# Reshaping a nanobody against a NifU domain

A lone phenylalanine, the only aromatic residue of the binding site, sat on a strand among aspartates and aliphatic side chains. It belonged to the target, a NIF system FeS cluster assembly NifU C-terminal domain-containing protein from Campylobacterales. All structures and effects of sequence changes described here were computed, not measured.

Target sequence: MSETTTEKVDFDNMSVIQKINAVDKIIDEKIREFLHADGGDLDFIDLKETNGLTDIYISYVGACGSCASSGGTLTSIQRILNGQLETDNIRVYAV

Starting nanobody (VHH): DVQLVESGGGLVQPGGSLRLSCAASESISSYYLLAWYRQGPGEQRELVAVIQSGGIPHYADSVKGRFTISRDNAKNMVYLLMSNLRPEDTAVYYCNRGRRDPWGQGTQVTVSS

Structure prediction before any mutation:
């Protein structure tokens, strides 16, 4: 039996501060570009943990109101976060 | 955009204490998490403390047990009480909400004998 060292992101075991940093980084690097292309942006409002799930609260801002009302956009943000952070435990809510 | 103005920095000896203040230009909804970041010489800006909408604080491991974040929504203020300061805490400190607002000028904290 051997020990292995993993290089994978271990989001589910991060502290809340680490989770916020990780989510913020992906928002800045992978998500804002889609919104900026449509004249919009988002505010990262809060991050809360519930029994192993990470709830991300955002608010859409800017000129692209139709982007903000799209369920597809929210679903895309959630998919990007889960994919980049290698977890199934992130839920995204627009407030 | 809300303008956030940091103050309270200075030169302090190792083991000393400082309280940083962050004044917002208008009311900030209690809904938003509020945060303190810092950036040391040649380093990237790092998140050191947050206070969630319910008043629950969280801290980076490097400052846990030494720093206390608080908020006074009636005064539109966020505070960072720093105790038992170390030379590695030397940095410009910034406050922000959700990183959408422009960064302020920050307040310099220097821990040196």
């Amino acid at each position: 039996m051997s020990e292995t060292t993993t290089e994978k992101v271990d989001f589910d075991n991060m502290s809340v501060i680490q989770k916020i940093n990780a989510v913020d980084k992906i928002i800045d690097e992978k998500i804002r570009e889609f919104l900026h292309a449509d004249g919009g942006d988002l505010d990262f409002i809060d991050l809360k943990e519930t029994n192993g799930l990470t709830d991300i609260y955002i608010s859409y801002v800017g000129a692209c109101g139709s982007c903000a009302s799209s369920g597809g956009t929210l679903t895309s943000i959630q998919r990007i976060l889960n994919g980049q952070l290698e977890t199934d435990n992130i839920r995204v809510y627009a407030v | 955009d809300v303008q956030l103005v940091e103050s309270g920095g200075g030169l302090v000896q190792p083991g000393g204490s400082l309280r940083l203040s962050c004044a917002a230009s208008e009311s900030i909804s209690s809904y938003y998490l509020l945060a303190w970041y810092r950036q040391g010489p040649g380093e990237q800006r790092e998140l050191v403390a947050v206070i969630q909408s319910g008043g629950i604080p969280h801290y980076a491991d490097s400052v846990k047990g030494r720093f206390t974040i608080s908020r006074d929504n009636a005064k539109n203020m966020v505070y960072l009480l720093m105790s038992n300061l170390r030379p590695e805490d030397t940095a410009v400190y910034y406050c922000n909400r959700g990183r959408r607002d422009p960064w302020g000028q920050g307040t310099q904290v220097t821990v040196s004998s």

Numbering runs sequentially along each chain, and residues belong to the binder unless assigned to the target. Each mutant was compared with its parent, the best design up to that point.

## Mutant 1

Leu33 to Arg, Gly98 to Phe and Arg100 to Tyr: predicted binding deteriorated versus the parent. In CDR1, Arg33 still lay against target Ile20 and Asp46 but lacked leucine's backbone hydrogen bond to target Ile45. In CDR3, Phe98 added packing on target Asp43, Phe44 and Ile45, while Tyr100 gave up the salt bridge to target Asp43. The polar losses may have outweighed the new packing, though no single change could be blamed.

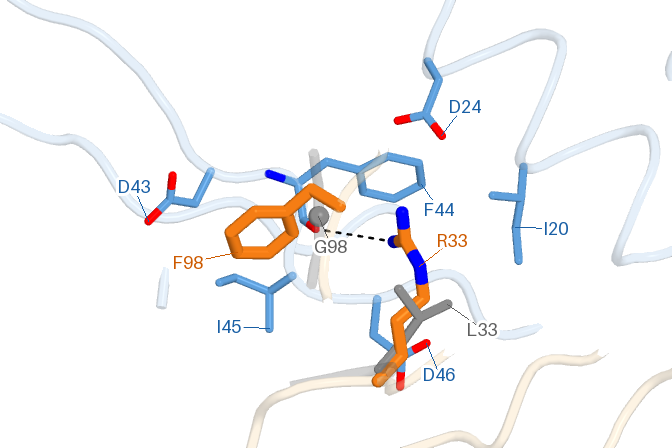
Leu33 to Arg and Gly98 to Phe near target Ile20, Asp43, Phe44 and Ile45, with old side chains gray, new ones orange and target residues blue. Only one of the repeated predictions is pictured each time, with dashes for its possible hydrogen bonds; the description keeps to bonds found in a majority of the models.

## Mutant 2

Once Tyr32 to Trp, Ser53 to Thr and Arg100 to Trp were introduced, the modelled interaction weakened sharply. In the parent, Tyr32 and Arg100 both engaged target Asp43, and Ser53 in CDR2 hydrogen-bonded to target Asp46 and Lys48. The mutant could not be placed reliably, leaving the cause open.

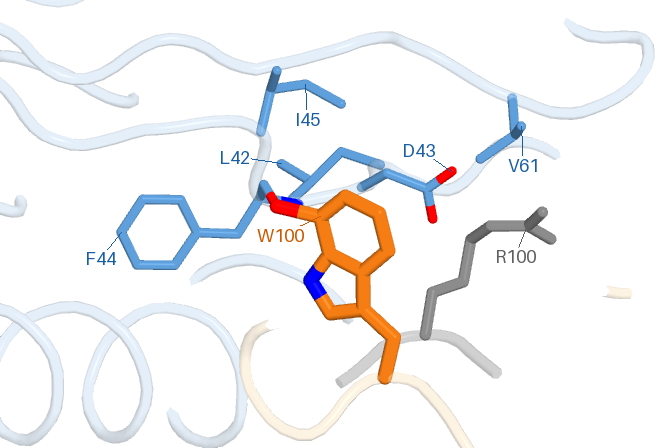
Arg100 to Trp near target Asp43 and Val61.

## Mutant 3

When the binder carried Tyr31 to Ala, Ser53 to Trp and Tyr59 to Trp, its expected affinity fell. Positions 31 and 59 only grazed the target before and after. Trp53 lost serine's hydrogen bonds to target Asp46 and Lys48, making it the likeliest cause, although it was not tested alone.

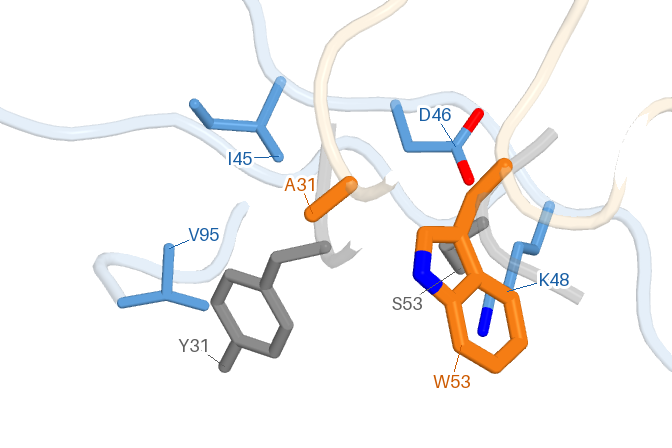
Ser53 to Trp and Tyr31 to Ala near target Ile45, Asp46 and Lys48.

## Mutant 4

Val50 to Tyr meant a probable impairment of binding, and a large one. This CDR2 valine had rested on the target's helical residues Ile17 and Ile20. Tyrosine yielded no dependable complex, perhaps because its ring was too large for that hydrophobic contact. The starting design remained the parent.

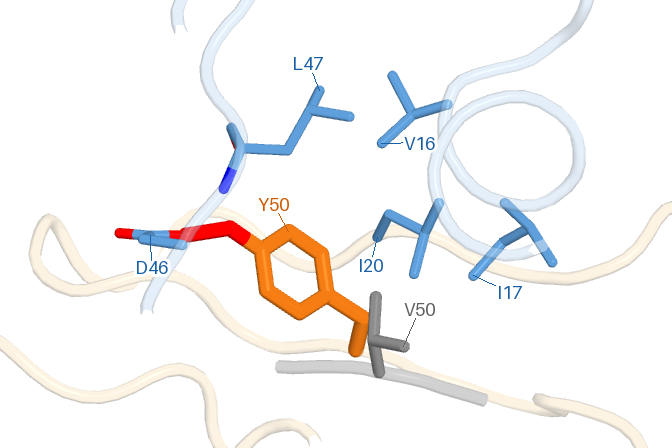
Val50 to Tyr near target Val16, Ile17 and Ile20.

## Mutant 5

After Tyr32 to Trp, the binder was predicted to hold the target more tightly than the parent did. Tyrosine had hydrogen-bonded to target Asp43 and packed against it and target Ile45, whereas tryptophan merely brushed the aspartate. Leu33 also lost its backbone bond to target Ile45.

Those local contacts did not explain the gain. It may have come from elsewhere, since Gln52 now reached target Ile20 and Arg99 reached target Lys25 and Asp28. Trp32 was carried forward, and its success suggested that the other changes lay behind the loss in mutant 2.

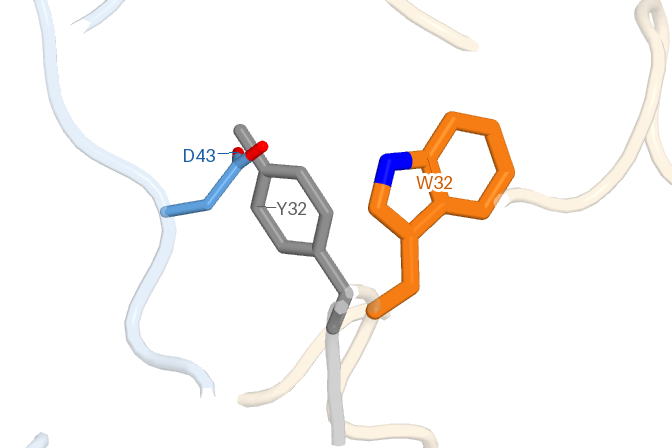
Tyr32 to Trp near target Asp43, with the old binder laid onto the new pose.

## Mutant 6

In the predictions, Tyr31 to Ile, Gln52 to Arg and His58 to Tyr appeared to compromise binding severely. In the parent, Tyr31 touched target Ile45, Gln52 hydrogen-bonded to target Asp46 and the backbone of target Leu47, and His58 covered target Val16 and Ile17. Two larger CDR2 side chains may have crowded this surface, but no trustworthy structure emerged to show it.

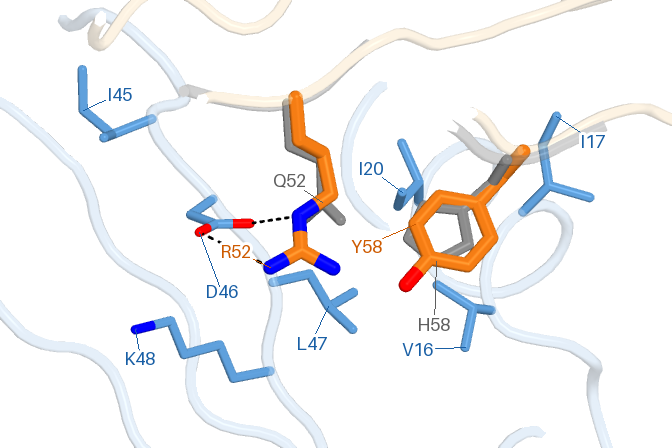
Gln52 to Arg and His58 to Tyr near target Val16, Ile17, Asp46 and Leu47.

## Mutant 7

Leu33 to Lys: predicted binding improved over the parent. Leucine had touched target Ile20 and Phe44. Lysine kept both contacts, extended along target Ile45 and Asp46, hydrogen-bonded to the backbone of target Phe44 and restored the backbone pairing with target Ile45.

Lysine's hydrocarbon stem can pack while its amine donates hydrogen bonds, which plausibly suited a strand with accessible backbone. Trp32 also settled onto target Asp43 and Ile45, although Arg99 lost hydrogen bonds to target Asn21 and Asp24. Lys33 was kept.

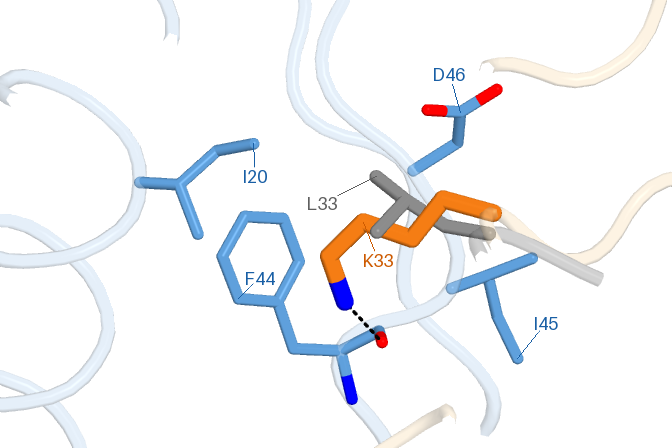
Leu33 to Lys near target Ile20, Phe44, Ile45 and Asp46, with the old binder laid onto the new pose.

## Mutant 8

Once Gln52 to Leu, Ile56 to Thr and His58 to Ser were introduced, the computed interaction strengthened. Leu52 exchanged glutamine's hydrogen bond to the backbone of target Leu47 for hydrophobic packing on target Val16 and Leu47. Ser58 retained histidine's contact with target Val16 and added packing on target Ile17 and a hydrogen bond to its backbone. Position 56 made no lasting contact in either form.

These gains apparently outweighed losing the hydrogen bond from Ser53 to target Lys48 and the salt bridge from Arg99 to target Asp24. All three changes entered the parent, and the credit belonged to the set.

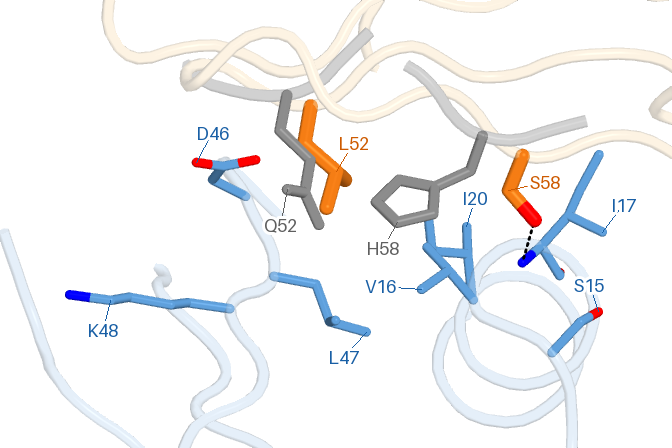
Gln52 to Leu and His58 to Ser near target Val16, Ile17 and Leu47.

## Mutant 9

When the binder carried Leu52 to Tyr, its expected affinity fell steeply. Leucine had fitted against target Val16 and Leu47, whereas tyrosine gave no convincing bound arrangement. A rigid ring may have matched this aliphatic patch poorly.

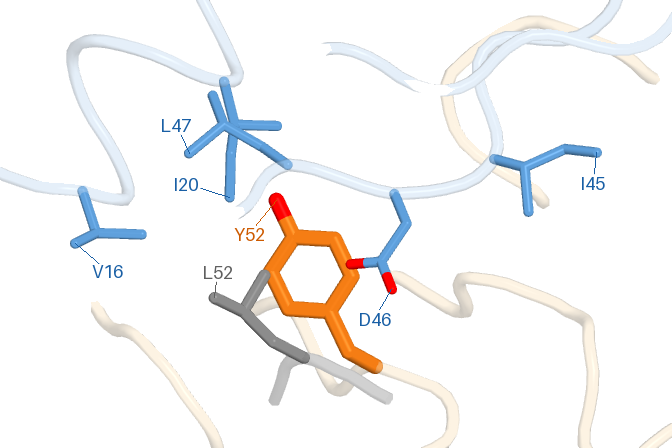
Leu52 to Tyr near target Val16, Ile20 and Leu47.

## Mutant 10

Lys33 to His, Ser58 to Asn and Tyr59 to Trp amounted to a large predicted impairment. His33 hydrogen-bonded to the backbone of target Ile45 but no longer engaged target Ile20 or Phe44. Asn58 lost serine's hold on target Ile17, and position 59 stayed marginal. Losses on both strand and helix probably contributed, in unknown shares.

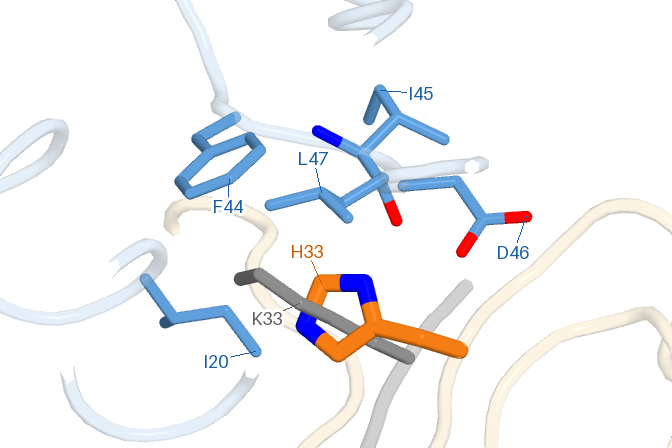
Lys33 to His near target Ile20, Phe44, Ile45 and Asp46.

## Mutant 11

After Lys33 to Leu, the modelled binder held the target far more loosely than the parent did. This reversion preserved the backbone pairing with target Ile45 but lost the hydrogen bond to target Phe44 and the packing on target Ile20. Farther away, Leu52 left target Leu47 and Arg99 lost its salt bridge to target Asp28. Together with mutant 7, this pointed to the value of the lysine side chain itself.

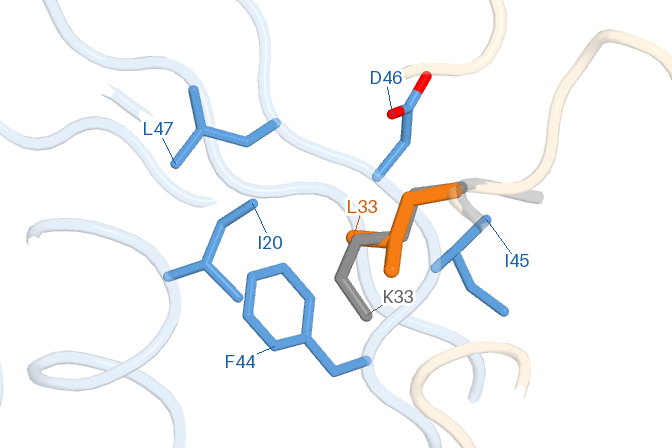
Lys33 to Leu near target Ile20, Phe44 and Ile45.

## Mutant 12

By the calculation, Ser58 to Gln appeared to compromise binding badly. Glutamine touched target Val16 and Ile20 but lost the hydrogen bond to the backbone of target Ile17. The binder shifted, drawing Trp32 off the strand, and Lys33 traded its bond to target Phe44 for a salt bridge with target Asp24. As with asparagine earlier, the side chain may have been too long to take serine's place.

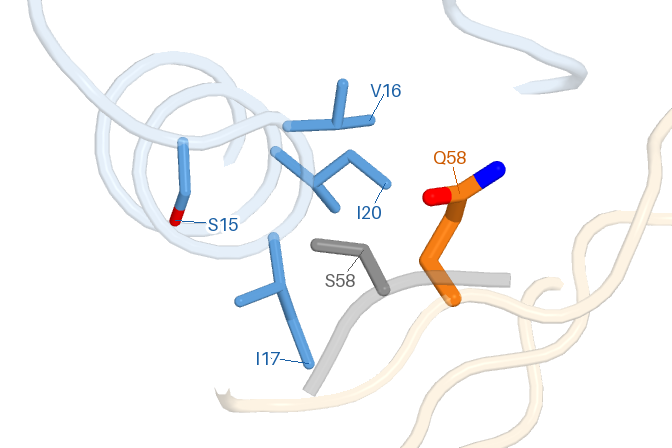
Ser58 to Gln near target Ser15, Val16, Ile17 and Ile20.

## Mutant 13

Ser53 to Lys: predicted binding deteriorated greatly versus the parent. Serine had hydrogen-bonded to target Asp46 through both backbone and side chain. Lysine instead paired with target Asp43 and lay on target Ile45, in a shifted complex where Lys33 lost its packing on target Ile20 and its bond to target Phe44. Even on this acidic surface, a new salt bridge seemed a poor substitute for short, well-placed hydrogen bonds.

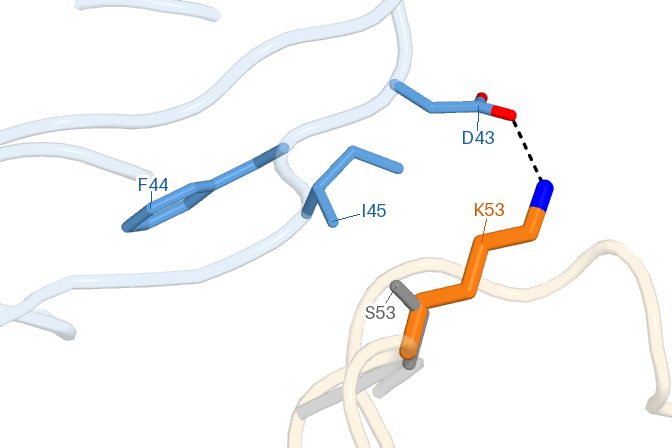
Ser53 to Lys near target Asp43, Phe44 and Ile45, with the old binder laid onto the new pose.

## Mutant 14

Once Leu52 to Trp was introduced, the modelled interaction weakened. Tryptophan left target Val16 and spread over target Ile20 and the strand from Phe44 to Leu47. Meanwhile, Trp32 lost its packing on target Asp43 and Ile45, and Lys33 lost its bond to target Phe44. The larger ring apparently gained contact at its neighbours' expense.

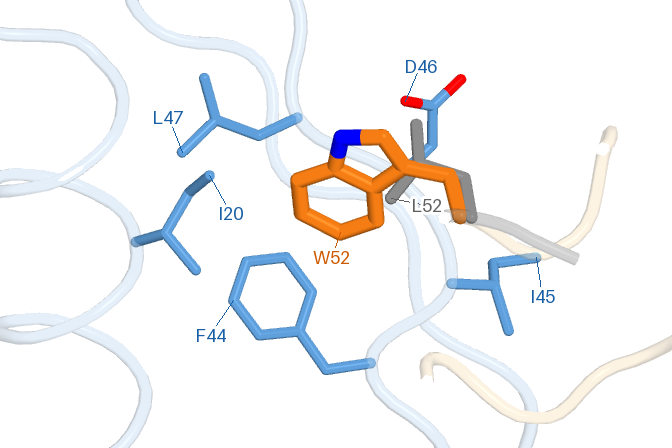
Leu52 to Trp near target Ile20, Phe44 and Leu47, with the old binder laid onto the new pose.

## Mutant 15

When the binder carried Arg100 to Tyr, its expected affinity dropped sharply. Arginine had formed a salt bridge with target Asp43 and touched target Asp41 and Val61, despite lying against the like charge of target Arg32. Tyrosine produced no reliable placement. Losing the charge pair was a plausible cause, consistent with the aromatic replacements in mutants 1 and 2.

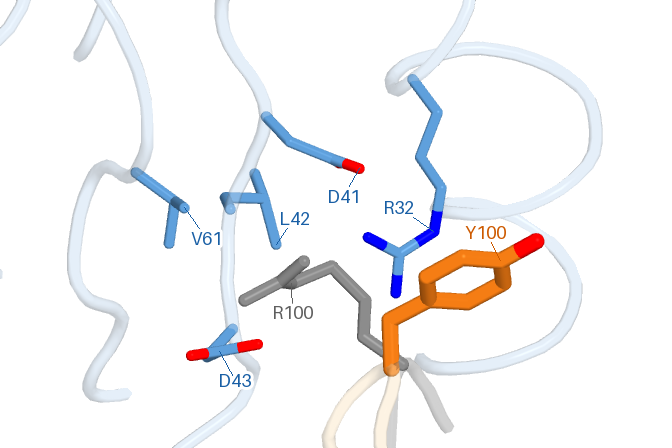
Arg100 to Tyr near target Arg32, Asp41, Asp43 and Val61, with the mutant laid onto the parent's pose.

## Mutant 16

Arg99 to Tyr brought a major predicted impairment. Tyrosine lay against target Asp24 and Asp28 but could not reproduce arginine's salt bridge to the latter. Trp32 also lost its packing on target Asp43, and Ser53 its backbone bond to target Asp46. This acidic helical face seemed to call for positive charge as well as contact.

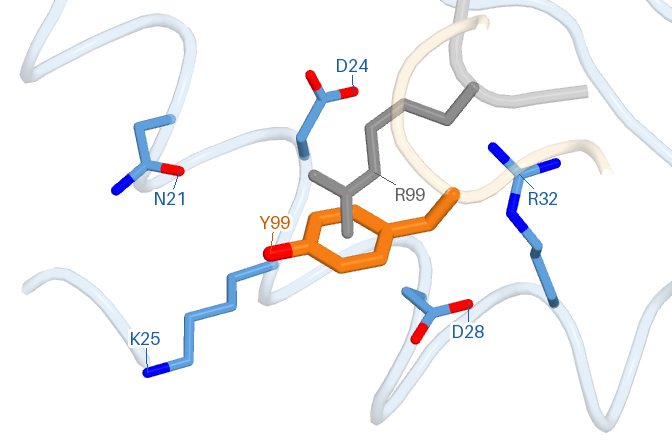
Arg99 to Tyr near target Asp24 and Asp28.

## What this target wants from a binder

Mutant 8 was the best design overall, with a confidently modelled interface and far better predicted binding than the start. It carried Tyr32 to Trp, Leu33 to Lys, Gln52 to Leu, Ile56 to Thr and His58 to Ser.

Final sequence: DVQLVESGGGLVQPGGSLRLSCAASESISSYWKLAWYRQGPGEQRELVAVILSGGTPSYADSVKGRFTISRDNAKNMVYLLMSNLRPEDTAVYYCNRGRRDPWGQGTQVTVSS

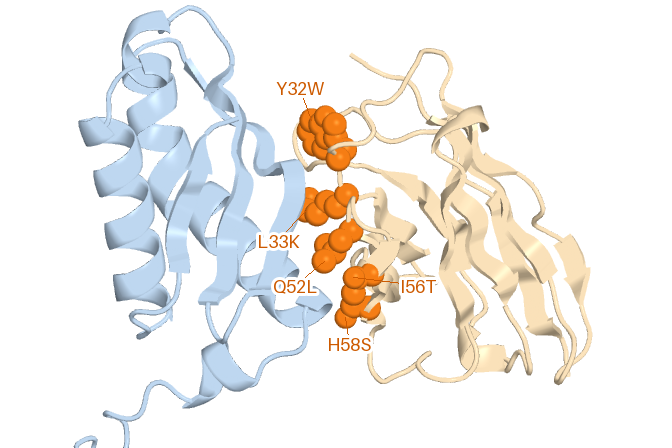
The whole final complex, with the target pale blue, the binder pale orange and side chains that differ from the start as orange spheres.

Along the target's strand, the predictions favored tryptophan at binder position 32 for packing, lysine at 33 to bond with the backbone of target Phe44 and Ile45, and a small serine at 53 to engage target Asp46. Over the hydrophobic patch of target Val16, Ile17, Ile20 and Leu47, they favored modest aliphatic side chains at binder positions 50 and 52, beside the binder's own framework Leu47, which was never varied. A short serine at 58 suited the backbone of target Ile17, and arginines at 99 and 100 complemented target Asp28 and Asp43.

The predictions disfavored aromatic rings at binder positions 50, 52, 99 and 100, longer side chains at 53 and 58, and a return to leucine at 33. Extra packing or a new salt bridge did not pay when it came with the loss of Lys33's hydrogen bond to the backbone of target Phe44.